Biochemist: The target is a FeoA family protein, with this sequence: MPLSMATPGIYRVKAINGGRTMLKRLTDMGLRIGSILQVVSINSFGPVIVQVNNTRLALGKGVAHRIIVEGAE

The starting minibinder is: GKLRVEFYNLSPSGTNYMRVRAVPLSDKTVRLELRAGPKGKPEQELSVDVKADATPAEIANAVLAKAKANGIEFDDYILVQTRD

Structural biologist: All the structures and binding outcomes we discuss are computed predictions, not measurements.

Biochemist: What happens in the first trial, with Y77L?

Structural biologist: Y77, in the binder's fifth strand, lies against target P47, L59 and G60 and shares a backbone hydrogen bond with G60. The variant scores far below the starting design, which remains our reference. No reliable binding arrangement is predicted, so I can only infer that leucine is a poor substitute for the flat aromatic ring.

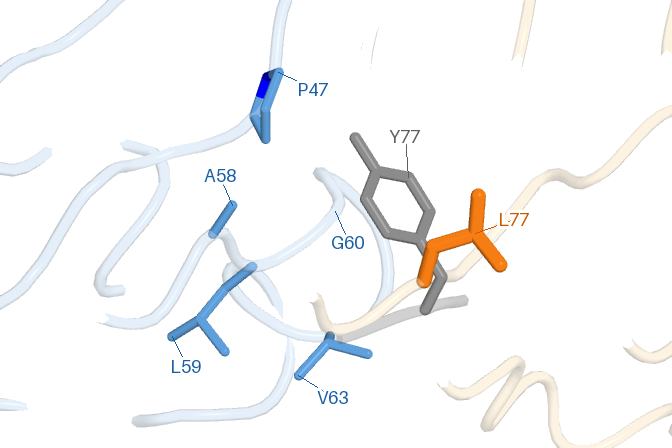
Y77L near target P47, L59 and G60, with the old side chain gray, the new one orange and target residues blue. Here and below, any dashes link polar atoms that lie close in one sampled model; only those that persist from model to model count as bonds in the text.

Biochemist: What about I78V, next along the strand?

Structural biologist: Binder I78 touches target L26, M29 and L59. Valine ranks higher, and this design becomes the reference. V78 meets target M29, L57, L59 and V63, while binder L10 gains contact with target L26. The smaller side chain may settle more easily into this hydrophobic patch while retaining the beta branching that suits a strand.

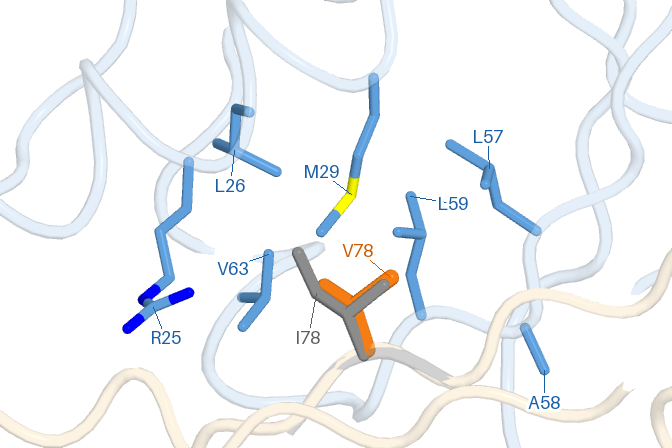
I78V among target L26, M29, L57, L59 and V63.

Biochemist: With V78 in place, how does Y77P do?

Structural biologist: Here binder Y77 rests on target G60, with their backbones hydrogen-bonded. Proline ranks far lower, and the binder cannot be placed with confidence. Proline lacks both an aromatic ring and a backbone amide hydrogen, so it could plausibly upset packing and strand pairing together.

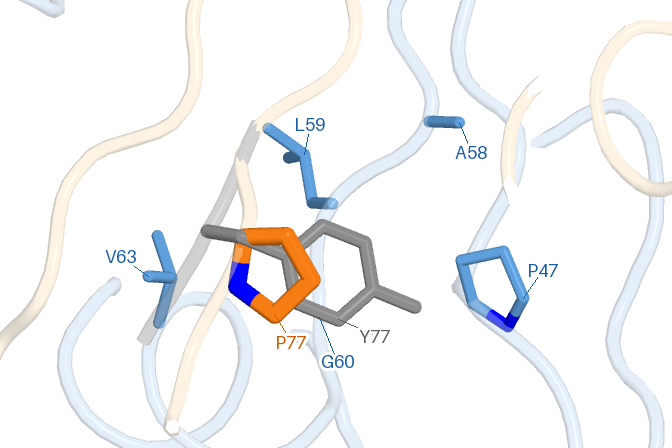
Y77P beside target P47, L59 and G60.

Biochemist: And P56A, in the binder's first helix?

Structural biologist: P56 contacts target R56. The substitution scores above the reference and is carried forward. A56 sits against target I49 instead, which suggests that a small methyl group lets the helix fit more comfortably on this nonpolar part of the target's sheet.

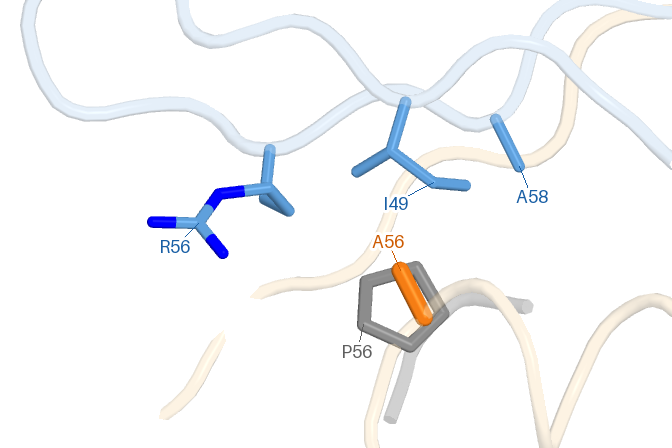
P56A with target I49, R56 and A58.

Biochemist: What comes of Y8D+A57V?

Structural biologist: Y8, in the binder's first strand, touches target R25 and M29, and A57, in its helix, touches target I49. The pair scores far below the reference. D8 forms a salt bridge with R25 but leaves M29, while V57 stays on I49. Binder A56 and Y77 also gain contact with target R56 and P47, respectively. Lost aromatic packing or crowding by valine could be responsible, and this trial cannot separate them.

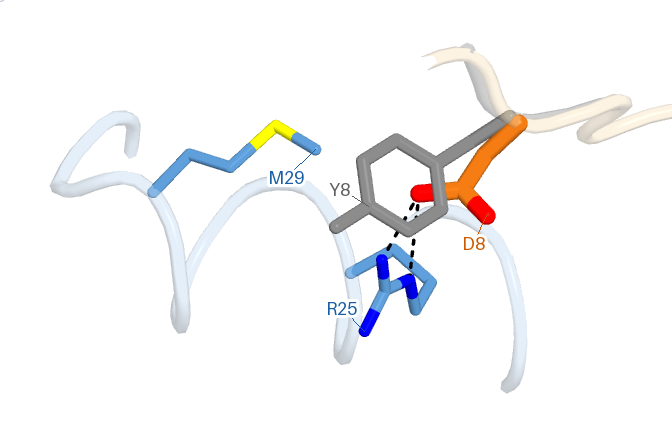
Y8D beside target R25 and M29.

Biochemist: How does L79I compare?

Structural biologist: Binder L79 lies against target A58 and pairs with it through a backbone hydrogen bond. Isoleucine ranks about level with the reference, so leucine stays. I79 keeps both interactions, and binder Y77 picks up target P47. The position probably works largely through its backbone, which either residue can supply.

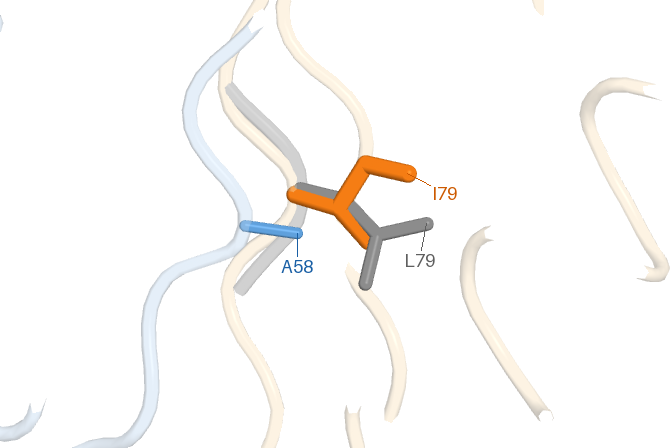
L79I next to target A58.

Biochemist: What about L10M+T82R?

Structural biologist: L10, in a binder loop, contacts target M22, R25, L26 and V63, while T82, in the fifth strand, has no consistent partner. Together the substitutions rank higher, and both enter the reference. M10 touches M22 and V63, and R82 reaches target T55. The backbone of binder N9 now hydrogen-bonds to target R25, and binder D76 to the backbone of target G62 and V63. Flexible methionine may let the loop settle, or arginine may usefully extend the interface, but neither can be credited alone.

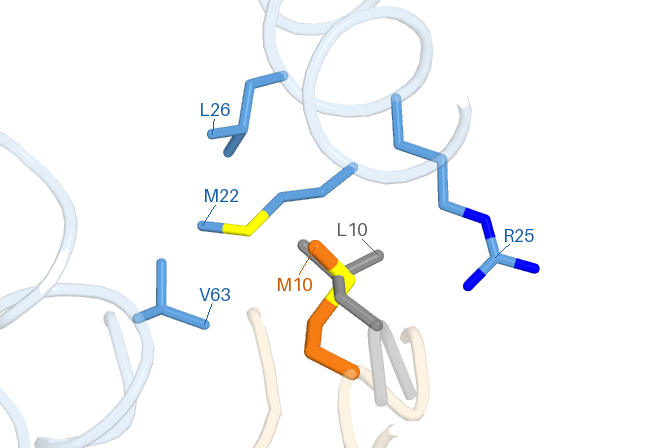
L10M among target M22, R25, L26 and V63.

Biochemist: Where does V80W land?

Structural biologist: Binder V80 nestles against target M29 and L57. Tryptophan scores far below the reference. It keeps those partners and adds target T55, but binder R82 loses its own contact with T55. The bulky ring system probably needs more room than this site offers and displaces the end of the strand.

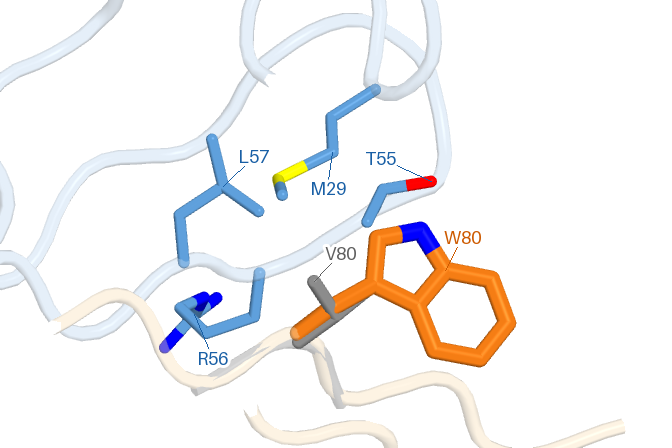
V80W with target M29, T55 and L57.

Biochemist: What does N61F do?

Structural biologist: N61, in the binder's helix, only grazes target P47. The ranking is essentially unchanged, and the substitution is not kept. F61 finds no lasting contact with the target, so the added hydrophobic surface apparently goes unused.

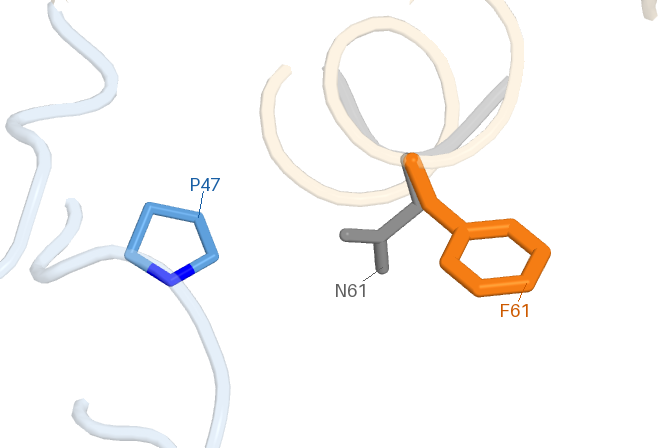
N61F near target P47.

Biochemist: And Y8E?

Structural biologist: In the current reference, binder Y8 leans on target M29. Glutamate ranks lower, even though it touches both M29 and target R25 and makes a salt bridge with the arginine. An aromatic ring is likely a better neighbor for methionine, and a surface salt bridge may barely repay the cost of stripping water from its charges.

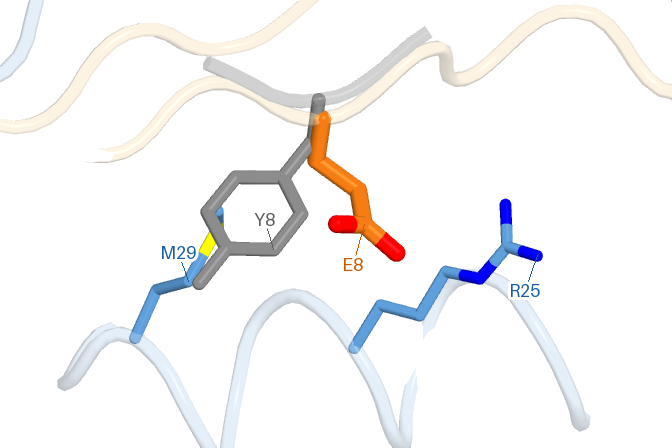
Y8E alongside target R25 and M29.

Biochemist: How does Y77F fare?

Structural biologist: Binder Y77 now contacts target P47 and G60, with the backbone hydrogen bond to G60. Phenylalanine scores on a par with the reference, which retains tyrosine. F77 preserves those interactions and also touches target A58. Set beside leucine and proline, this suggests that the ring matters and the hydroxyl is dispensable.

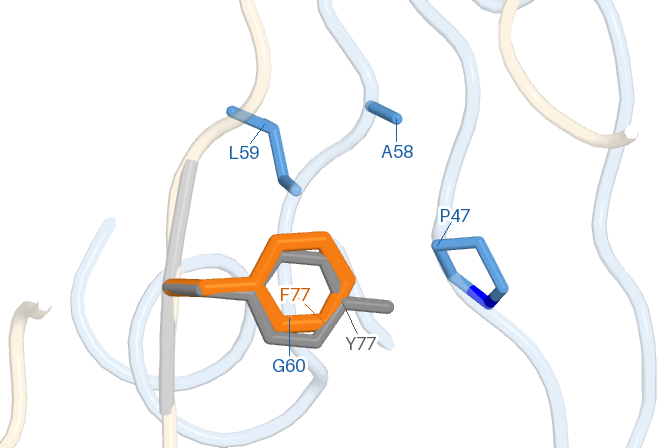
Y77F with target P47, A58 and G60.

Biochemist: What is the result for D76A+V80L?

Structural biologist: D76, in a binder loop, sits against target G62 and V63 and hydrogen-bonds to their backbone, while binder V80 touches target M29 and L57. This combination scores below the reference. A76 keeps only the contact with G62, without hydrogen bonds. L80 adds target T55 to its partners, and binder Y77 loses target P47. The cost could come from removing aspartate, from enlarging position 80, or from both.

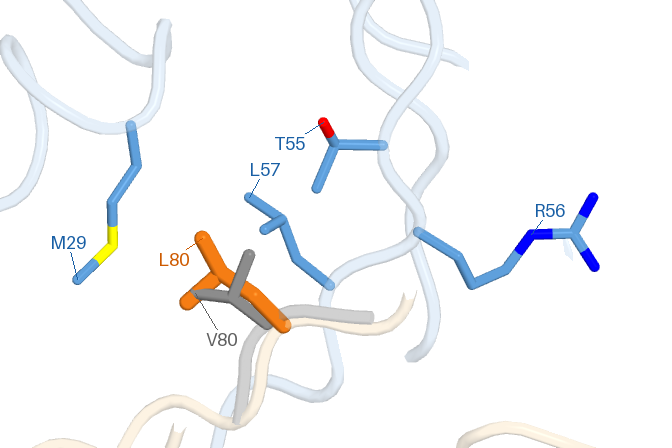
V80L near target M29, T55 and L57.

Biochemist: What about K39A?

Structural biologist: K39 sits in a binder loop and makes no regular contact with the target. The variant ranks about the same, and lysine stays. Alanine does not engage the target either, so this side chain seems to matter little to the interface.

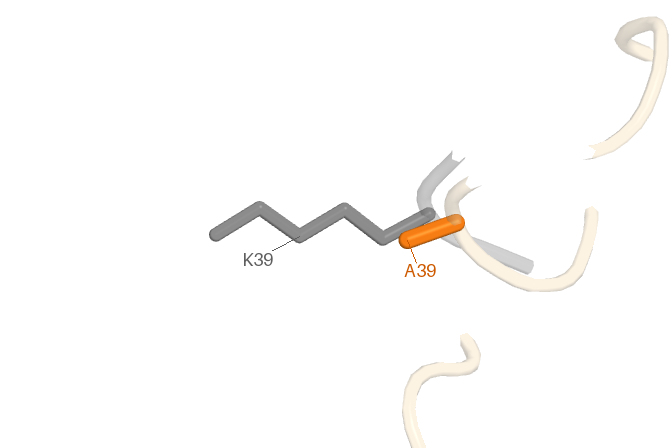
K39A, with no target residue close enough to show.

Biochemist: How does Y8G+R82K turn out?

Structural biologist: Binder Y8 rests on target M29, and binder R82 on target T55. The pair ranks lower than the reference. K82 still reaches T55, but G8 hardly meets M29, and binder A56 loses target I49. Removal of the ring would fit the other results at position 8, although lysine may contribute too.

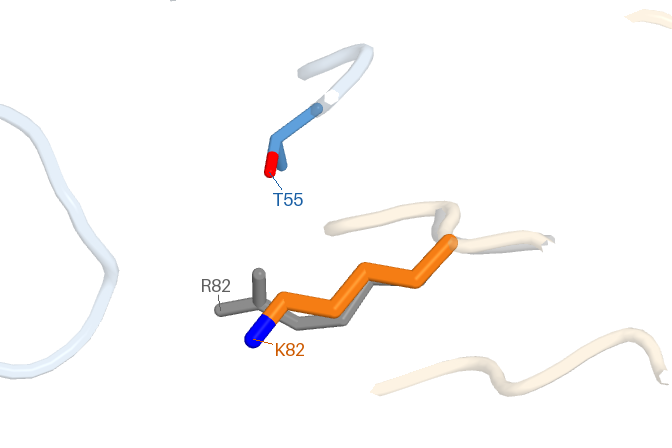
R82K beside target T55.

Biochemist: And D75V?

Structural biologist: D75 is a binder loop residue with no persistent target partner. Valine scores roughly even with the reference and is not adopted. It finds no partner either, yet neighboring D76 loses its hydrogen bonds to target G62 and V63, along with its packing against V63. Those interactions may therefore be less important than they look.

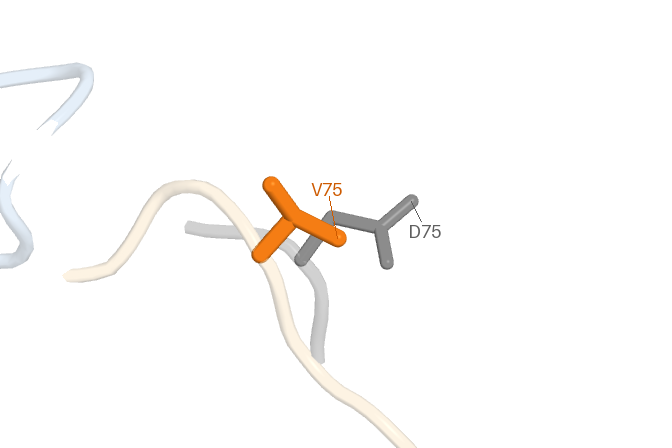
D75V, with no target residue near enough to be drawn.

Biochemist: What happens with A60M?

Structural biologist: From the binder's helix, A60 just brushes target P47 and A58. Methionine ranks far lower. It makes fuller contact with both, but binder A56 loses target I49, and binder D76 loses its hydrogen bond to target G62 and its packing against V63. The longer side chain probably acts as a wedge in a gap suited to alanine.

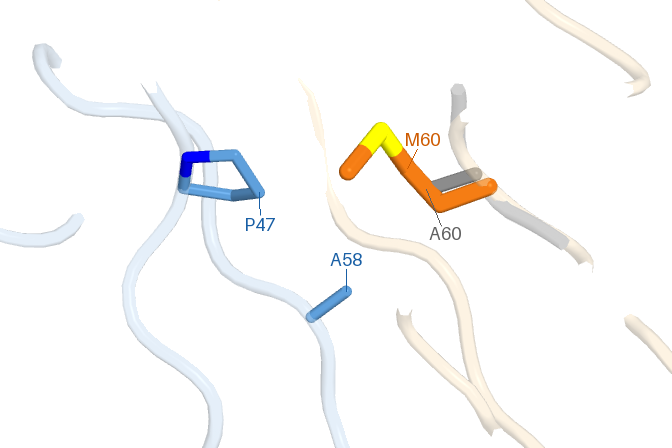
A60M facing target P47 and A58.

Biochemist: How does D76G compare?

Structural biologist: In the reference, binder D76 touches target G62 and V63 and hydrogen-bonds to their backbone. Glycine scores far below it. G76 only skims V63, and binder R82 loses target T55. Aspartate suits the backbone amides near the start of a target helix, but D75V loses those bonds without an evident penalty. Lost packing and extra flexibility just before the binder's fifth strand may therefore also play a part.

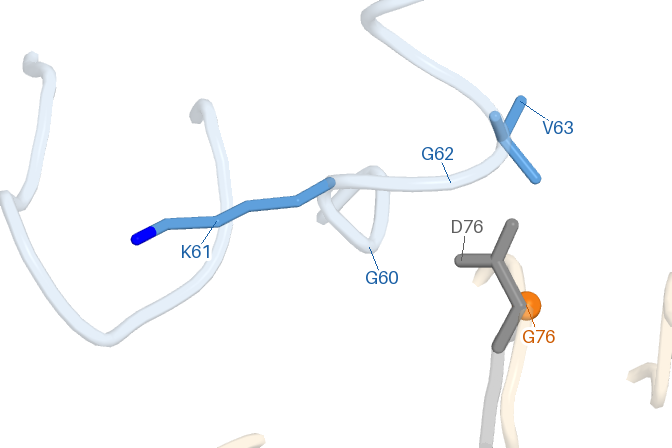
D76G near target G60, K61, G62 and V63.

Biochemist: Which design ranks highest overall?

Structural biologist: The one carrying L10M+P56A+I78V+T82R, which scores far above the start and has a confidently predicted interface. Its sequence is: GKLRVEFYNMSPSGTNYMRVRAVPLSDKTVRLELRAGPKGKPEQELSVDVKADATAAEIANAVLAKAKANGIEFDDYVLVQRRD

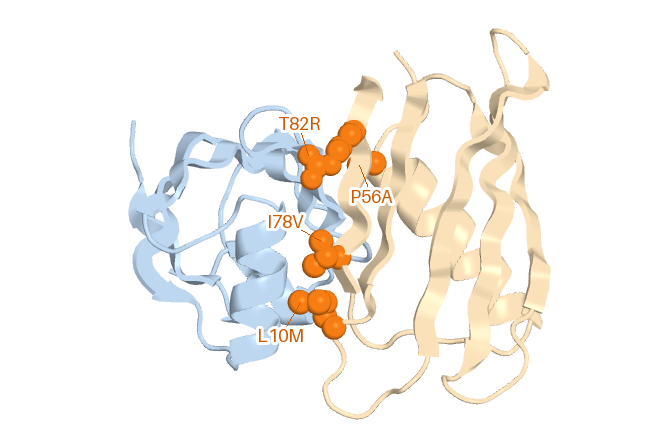
The whole final complex, with the target pale blue, the binder pale orange and the side chains that differ from the start as orange spheres.

Biochemist: So what does this target want from a binder?

Structural biologist: The predictions favor a strand that pairs with the target's backbone, joining binder positions 77, 79 and 81 to target G60, A58 and R56. Along it, they favor an aromatic ring at 77 near target P47, and compact valines at 78 and 80 against the hydrophobic patch around target M29. Leucine or isoleucine serves at 79.

Around that strand, they favor binder Y8 against target M29, binder D76 beside target G62 and V63, and small alanines at helix positions 56 and 60, facing target I49 and P47. Binder M10 and R82 are favored as a pair, reaching target M22 and T55, respectively.

They argue against losing the ring at 8 or 77, putting glycine at 76, and adding bulk at 60 or 80. An extra contact or salt bridge does not by itself improve predicted binding, which seems to depend more on side chains that fit the available space.